# Designing a nanobody against an Apea-like HEPN domain protein

The target was an Apea-like HEPN domain-containing protein from Nitrobacteraceae.

Target sequence: MTNSAQTKRGGRRYRAKQRGKLGVGRMNKAMGEFLTAQGRVELTMILLLMMMRDEDYEWIFDQMSEKPFGDKIKFFKKYTADESQFSPENLILRNQIYEDLDALLPQRNSIVHGETYEDQFKGRPKQSYRVGVIKNNIEYLEDYSMDKHGSNVFSVKQVQDATALANQTWRNINRIRGIEGSLWWD

Starting nanobody, numbered sequentially along the chain: QVQLQESGGGLVQAGGSLRLSCAASGSTSNISSMDWDRQAPGKQRELVATIKFTGVTDYADSVKGRFTISRDNAKNTVYLQMNSLKPEDTAVYYCNARVLVSVSEARTYWGQGTQVTVSS

All structures and changes in binding described here were computed, not measured.

## Round 1: S32->E, F53->N, V101->L

In the starting nanobody, S32 in CDR1 hydrogen-bonded to target D54 and lay against M51, while V101 in CDR3 grazed target W184. F53 in CDR2 nestled among target L48, M51, M52, I176 and R177. The calculation strongly disfavored the three substitutions and found no reliable pose. A polar residue in a greasy patch, or a glutamate beside an aspartate, could have been responsible.

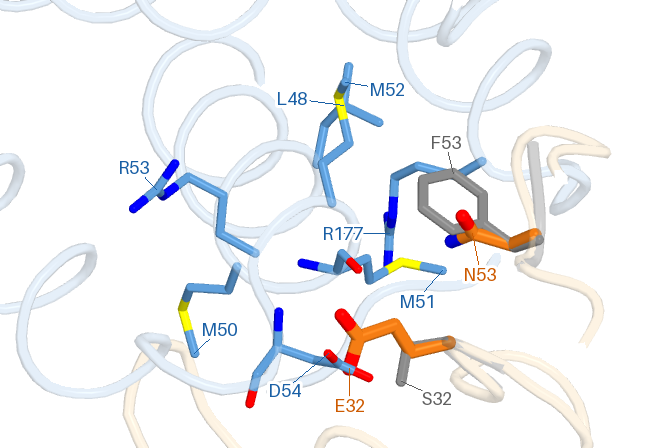
F53->N and S32->E overlaid on the parent pose near target M51, M52 and D54, with old side chains gray, new ones orange and target residues blue. Throughout, dashed lines are the polar contacts of just the one model drawn; the discussion ignores those that don't recur across predictions.

## Round 2: F53->Q, S102->Y, V103->T

Besides the ring of F53, this round replaced CDR3 residues S102 and V103, which rested on target W184 and F61, respectively. Predicted affinity decreased sharply, and no convincing complex emerged. Polarity at position 53 was again a suspect, though the other substitutions could have contributed.

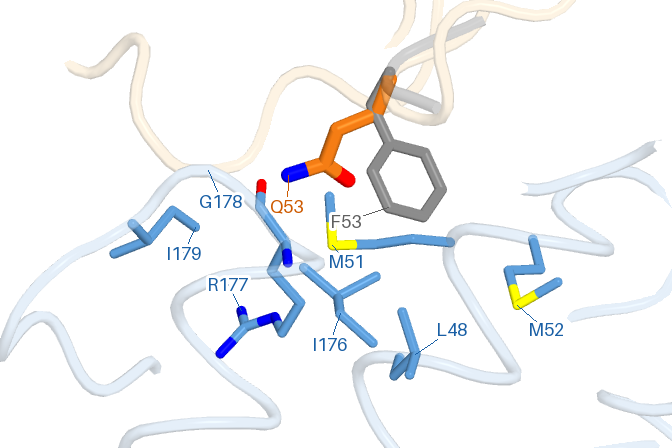
F53->Q overlaid on the parent pose beside target L48, M51, M52 and R177.

## Round 3: T54->Q, V56->T, S104->R

In CDR2, T54 hydrogen-bonded to the backbone of target Q85, and V56 leaned on the same residue. S104 in CDR3 only brushed target Y57 and E58. The set was predicted to boost binding and became the parent sequence.

The new Q54 hydrogen-bonded to target Q85, which T56 scarcely reached. R104 formed a salt bridge with target D62, lay along E58 and made a backbone hydrogen bond to Y57. Arginine's length and charge plausibly suited this acidic patch.

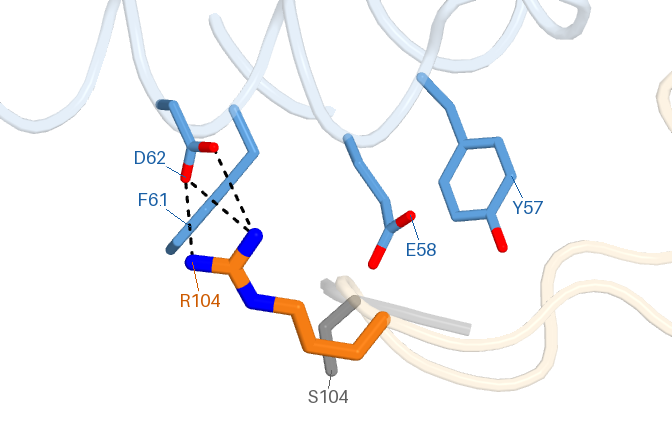
S104->R with target Y57, E58, F61 and D62.

## Round 4: F53->W

The parent's F53 sat against target L48, M51, M52 and R177. Enlarging it was computed to be unfavorable. Tryptophan kept the hydrophobic contacts and hydrogen-bonded to the backbone of target M51, but left R177, and CDR3 lost contacts with target W184 and W185. The bigger ring may have shifted how the nanobody sat.

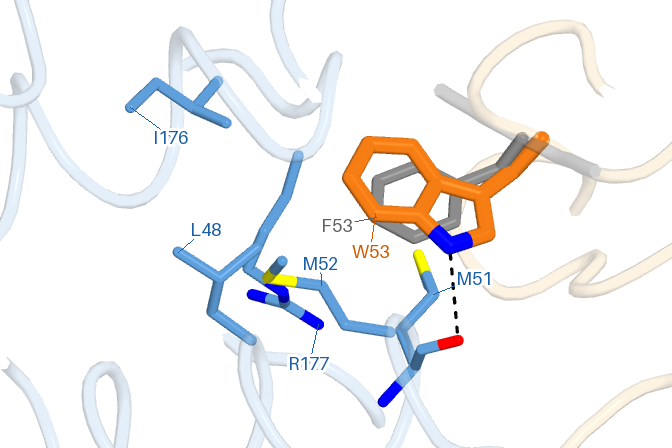
F53->W among target L48, M51, M52, I176 and R177.

## Round 5: S33->Y, R98->Y, R104->S

S33 in CDR1 lightly touched target D54, while CDR3 residues R98 and R104 formed salt bridges with target D54 and D62, respectively. This combination was predicted to diminish binding greatly, leaving no dependable pose. Removing both positive charges from an acidic surface was a likely cause.

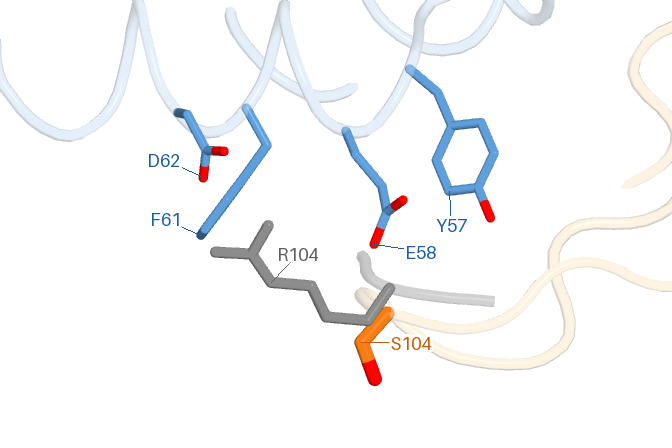
R104->S overlaid on the parent pose near target E58 and D62.

## Round 6: L100->R

L100 in CDR3 lay against target M50, M51 and Y57, with a backbone hydrogen bond to W185. With arginine there, predicted affinity fell steeply and the model could not place the nanobody with confidence. This largely nonpolar site probably could not accommodate a long, charged side chain.

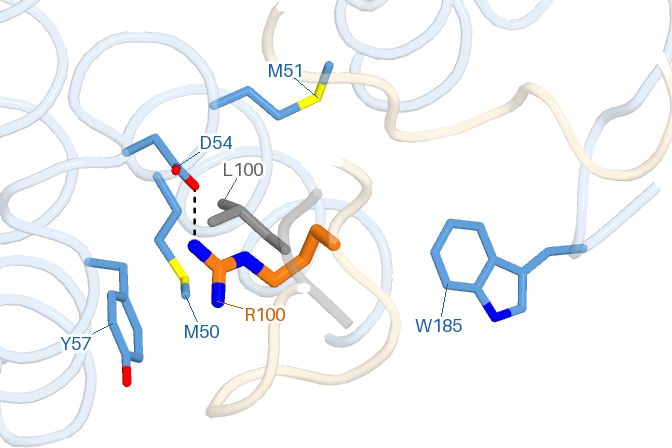
L100->R near target M50, M51, Y57 and W185.

## Round 7: R104->T

Here the nanobody's R104, which contacted target Y57, E58 and D62, was changed alone. The calculation disfavored the substitution. Threonine touched only target F61, and neighboring CDR3 residues lost contacts with target M50, Y57 and W185. This supported a contribution from arginine in round 3, probably through its salt bridge and by steadying the loop.

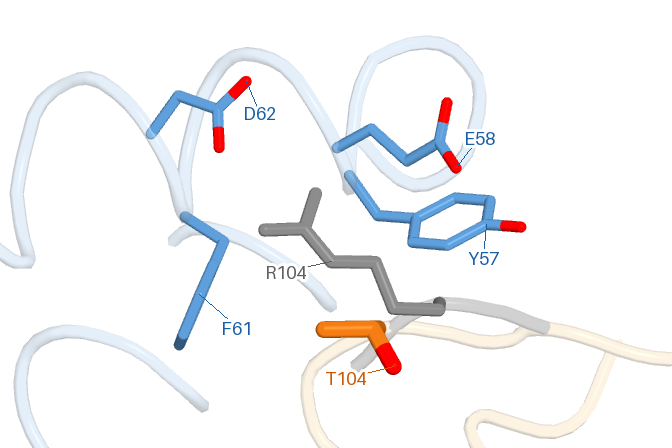
R104->T with target Y57, E58, F61 and D62.

## Round 8: V103->S

The parent's V103 touched target M50, F61 and W184. Serine left predicted affinity essentially unchanged, and the parent sequence stayed. It retained only the contact with target F61, suggesting that valine's additional packing mattered little.

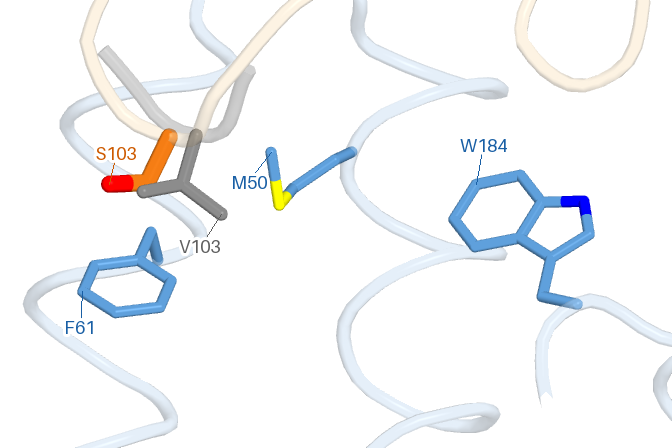
V103->S beside target M50, F61 and W184.

## Round 9: N30->D

N30 in CDR1 hydrogen-bonded to target R177. Its replacement was computed to be roughly neutral and was not kept. Despite its complementary charge, aspartate made no lasting target contact. Elsewhere, nanobody R98 lost its salt bridge while S33 and K52 gained hydrogen bonds, changes that may have offset one another.

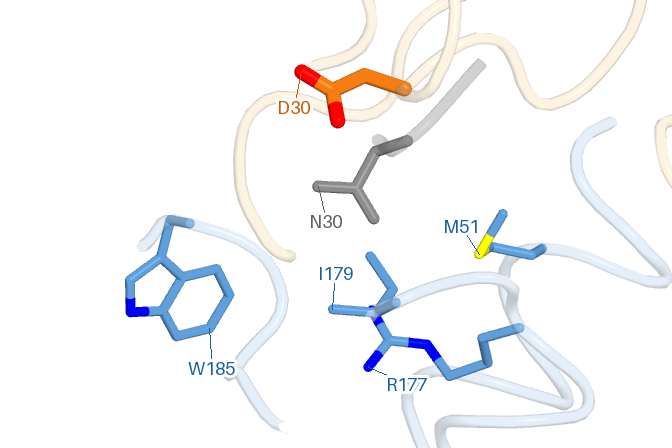
N30->D near target M51, R177, I179 and W185.

## Round 10: Q54->T, R104->S, A106->S

Nanobody Q54 hydrogen-bonded to target Q85, R104 paired with target D62, and A106 in CDR3 met target Y57 through packing and a backbone hydrogen bond. The trio was computed to be highly unfavorable, with no trustworthy pose. Losing R104 probably contributed, but the starting design had docked with both T54 and S104, so A106->S or the combination may also have mattered.

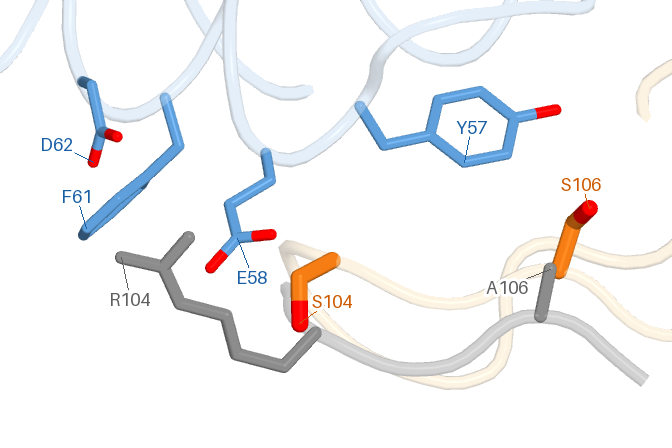
R104->S and A106->S near target Y57, E58 and D62.

## Round 11: N30->S, V101->P, A106->S

The parent's N30 bonded to target R177, V101 skimmed target W185, and A106 rested on target Y57. Predicted affinity dropped markedly, and the docking became uncertain. Proline may have distorted CDR3, although A106->S, shared with round 10, was another candidate.

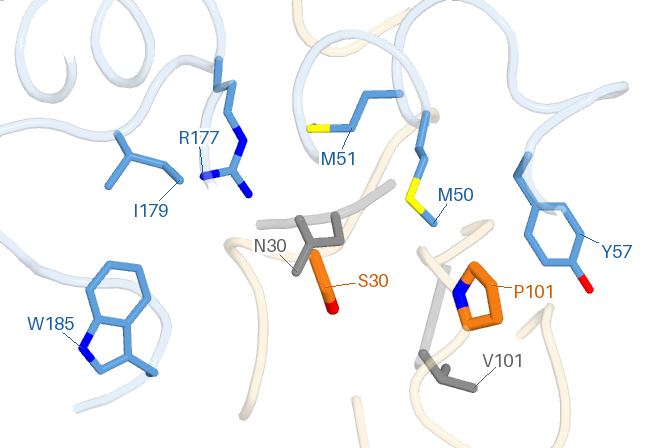
N30->S and V101->P near target Y57, R177 and W185.

## Round 12: N30->D, L100->V, V103->E

Along with N30, the partner of target R177, this round changed L100 and V103, which together covered target M50, M51, Y57, F61 and W184. These substitutions were predicted to diminish binding.

This time D30 did form a salt bridge with target R177. However, V100 no longer reached target Y57, E103 touched only target F61, and nanobody S32 let go of target D54. Reduced packing and an added negative charge near an acidic patch may have outweighed the new ion pair.

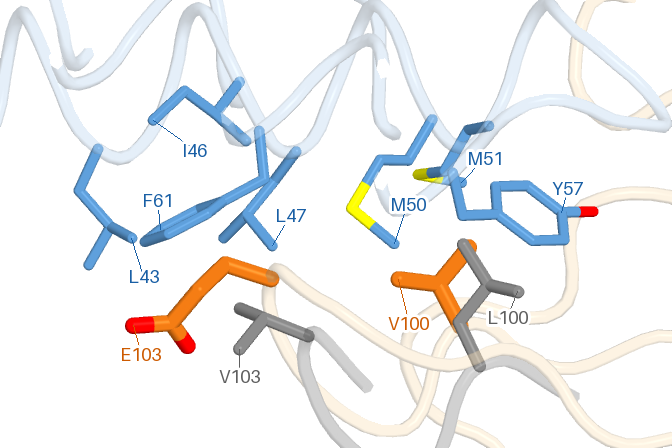
V103->E and L100->V beside target M50, M51, Y57 and F61.

## Round 13: S32->V, Q54->E, L100->P

Nanobody S32 and Q54 hydrogen-bonded to target D54 and Q85, respectively, and L100 sat against target M50, M51 and Y57. The variant was heavily disfavored by the calculation and had no credible pose. Valine removed a hydrogen-bonding hydroxyl and proline restricted the CDR3 backbone, but their effects could not be separated from that of the glutamate.

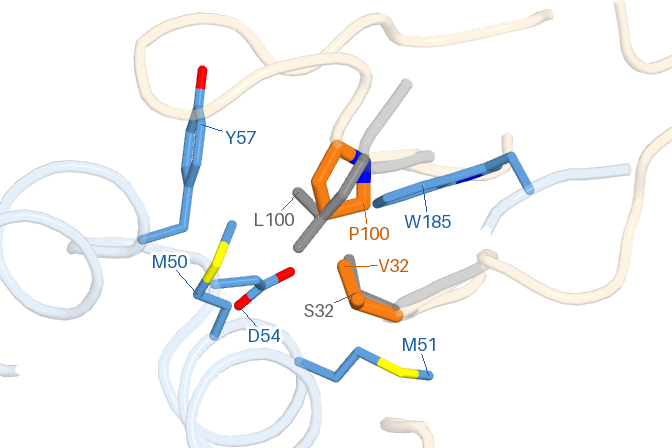
L100->P and S32->V overlaid on the parent pose near target M51, D54 and Y57.

## Round 14: F53->V

The nanobody's F53 still contacted target L48, M51, M52 and R177. Predicted affinity increased with valine, and this variant became the parent sequence.

V53 gave up target L48 but kept the other contacts. Nanobody S29 gained a backbone hydrogen bond to target R177, S32 met target M51, and Q54 traded its bond to target Q85 for packing on M52. A compact hydrophobic residue may have let the loops settle closer, consistent with tryptophan's poorer result.

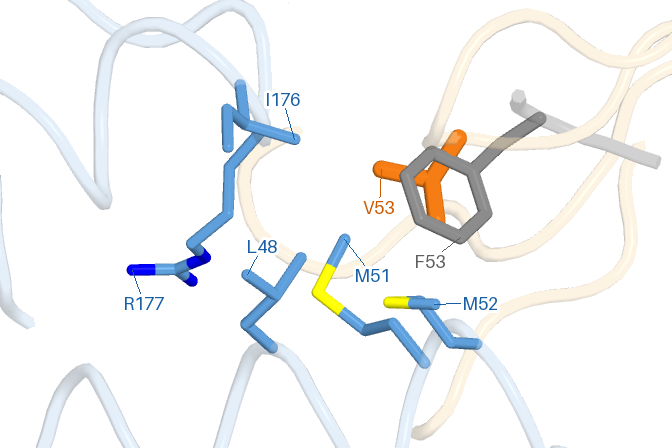
F53->V among target L48, M51, M52, I176 and R177.

## Round 15: S29->F, T56->V, A106->R

S29 in CDR1 bonded through its backbone to target R177, T56 hydrogen-bonded to the backbone of target Q85, and A106 lay on target Y57. The calculation favored this set, making it the new parent sequence.

F29 spread across target I179, S182 and W184, and the restored V56 packed against target Q85 with a backbone-to-backbone hydrogen bond. R106 kept the contacts with target Y57 and added a salt bridge to D54. Both hydrophobic coverage and charge pairing could have helped, though neither was tested alone.

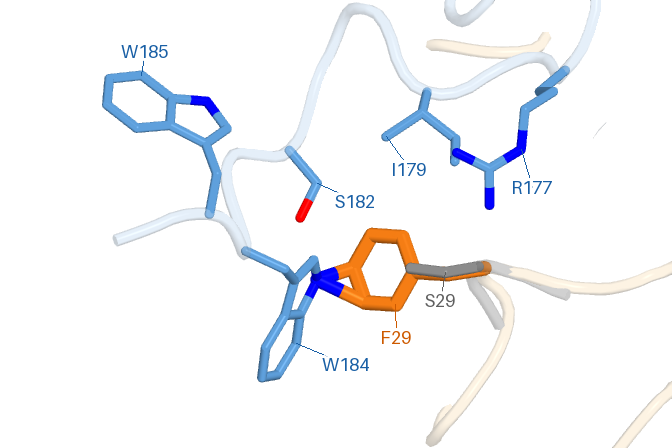
S29->F beside target I179, S182 and W184.

## Round 16: L100->N

The parent's L100 remained against target M50, M51 and Y57. Asparagine made no appreciable difference to predicted binding and was not adopted. It exchanged that packing for a hydrogen bond to the backbone of target M50. Nanobody K52 gained a salt bridge to target D54 as R98 lost its own, so rearranged polar contacts may have compensated.

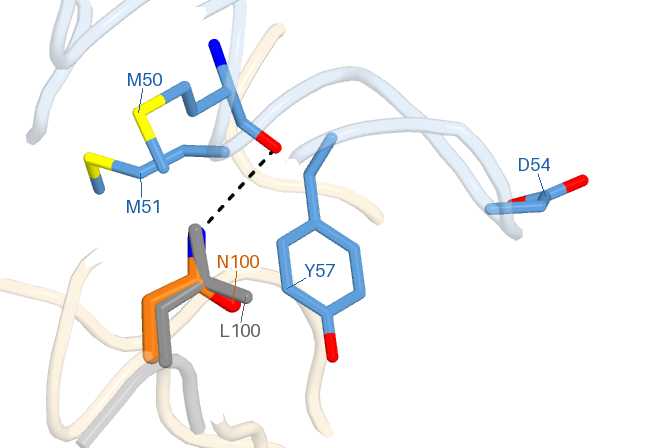
L100->N with target M50, M51, D54 and Y57.

## The final design

The best design came from round 15 and carried S29->F, F53->V, T54->Q, S104->R and A106->R. It was predicted to bind far better than the starting nanobody, with moderate confidence in the modelled interface.

Final sequence: QVQLQESGGGLVQAGGSLRLSCAASGSTFNISSMDWDRQAPGKQRELVATIKVQGVTDYADSVKGRFTISRDNAKNTVYLQMNSLKPEDTAVYYCNARVLVSVRERRTYWGQGTQVTVSS

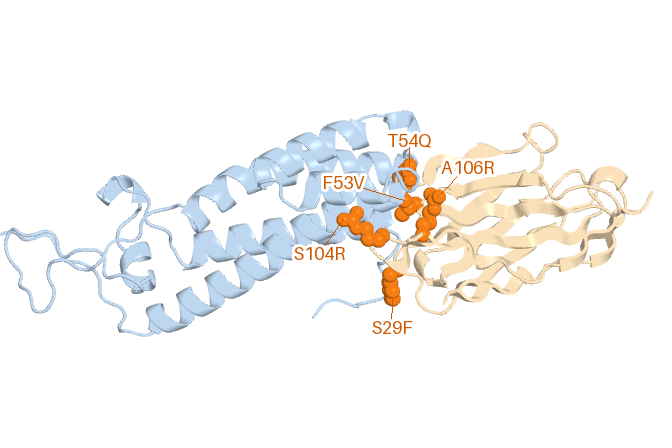
The final complex, with the target pale blue, the nanobody pale orange and side chains that differ from the start as orange spheres.

## What this target wants from a binder

The predictions favored positive charge in CDR3 facing the target's acidic residues: R104 against D62, and R98 and R106 against D54, which also hydrogen-bonded to nanobody S32. Of the arginines, only R104 was tested alone.

They also favored a compact hydrophobic residue at nanobody position 53, against target M51 and M52. Within combined substitutions, they supported F29 over target I179 and W184, and Q54 and V56 beside target Q85. Nanobody position 100 accepted leucine or asparagine, while position 103 tolerated serine and position 30 aspartate.

The clearest things to avoid were arginine at 100, tryptophan at 53 and shortening R104. Polar residues at 53, prolines in CDR3 and replacements for S32 appeared only in strongly disfavored combinations, so the evidence against each was less direct.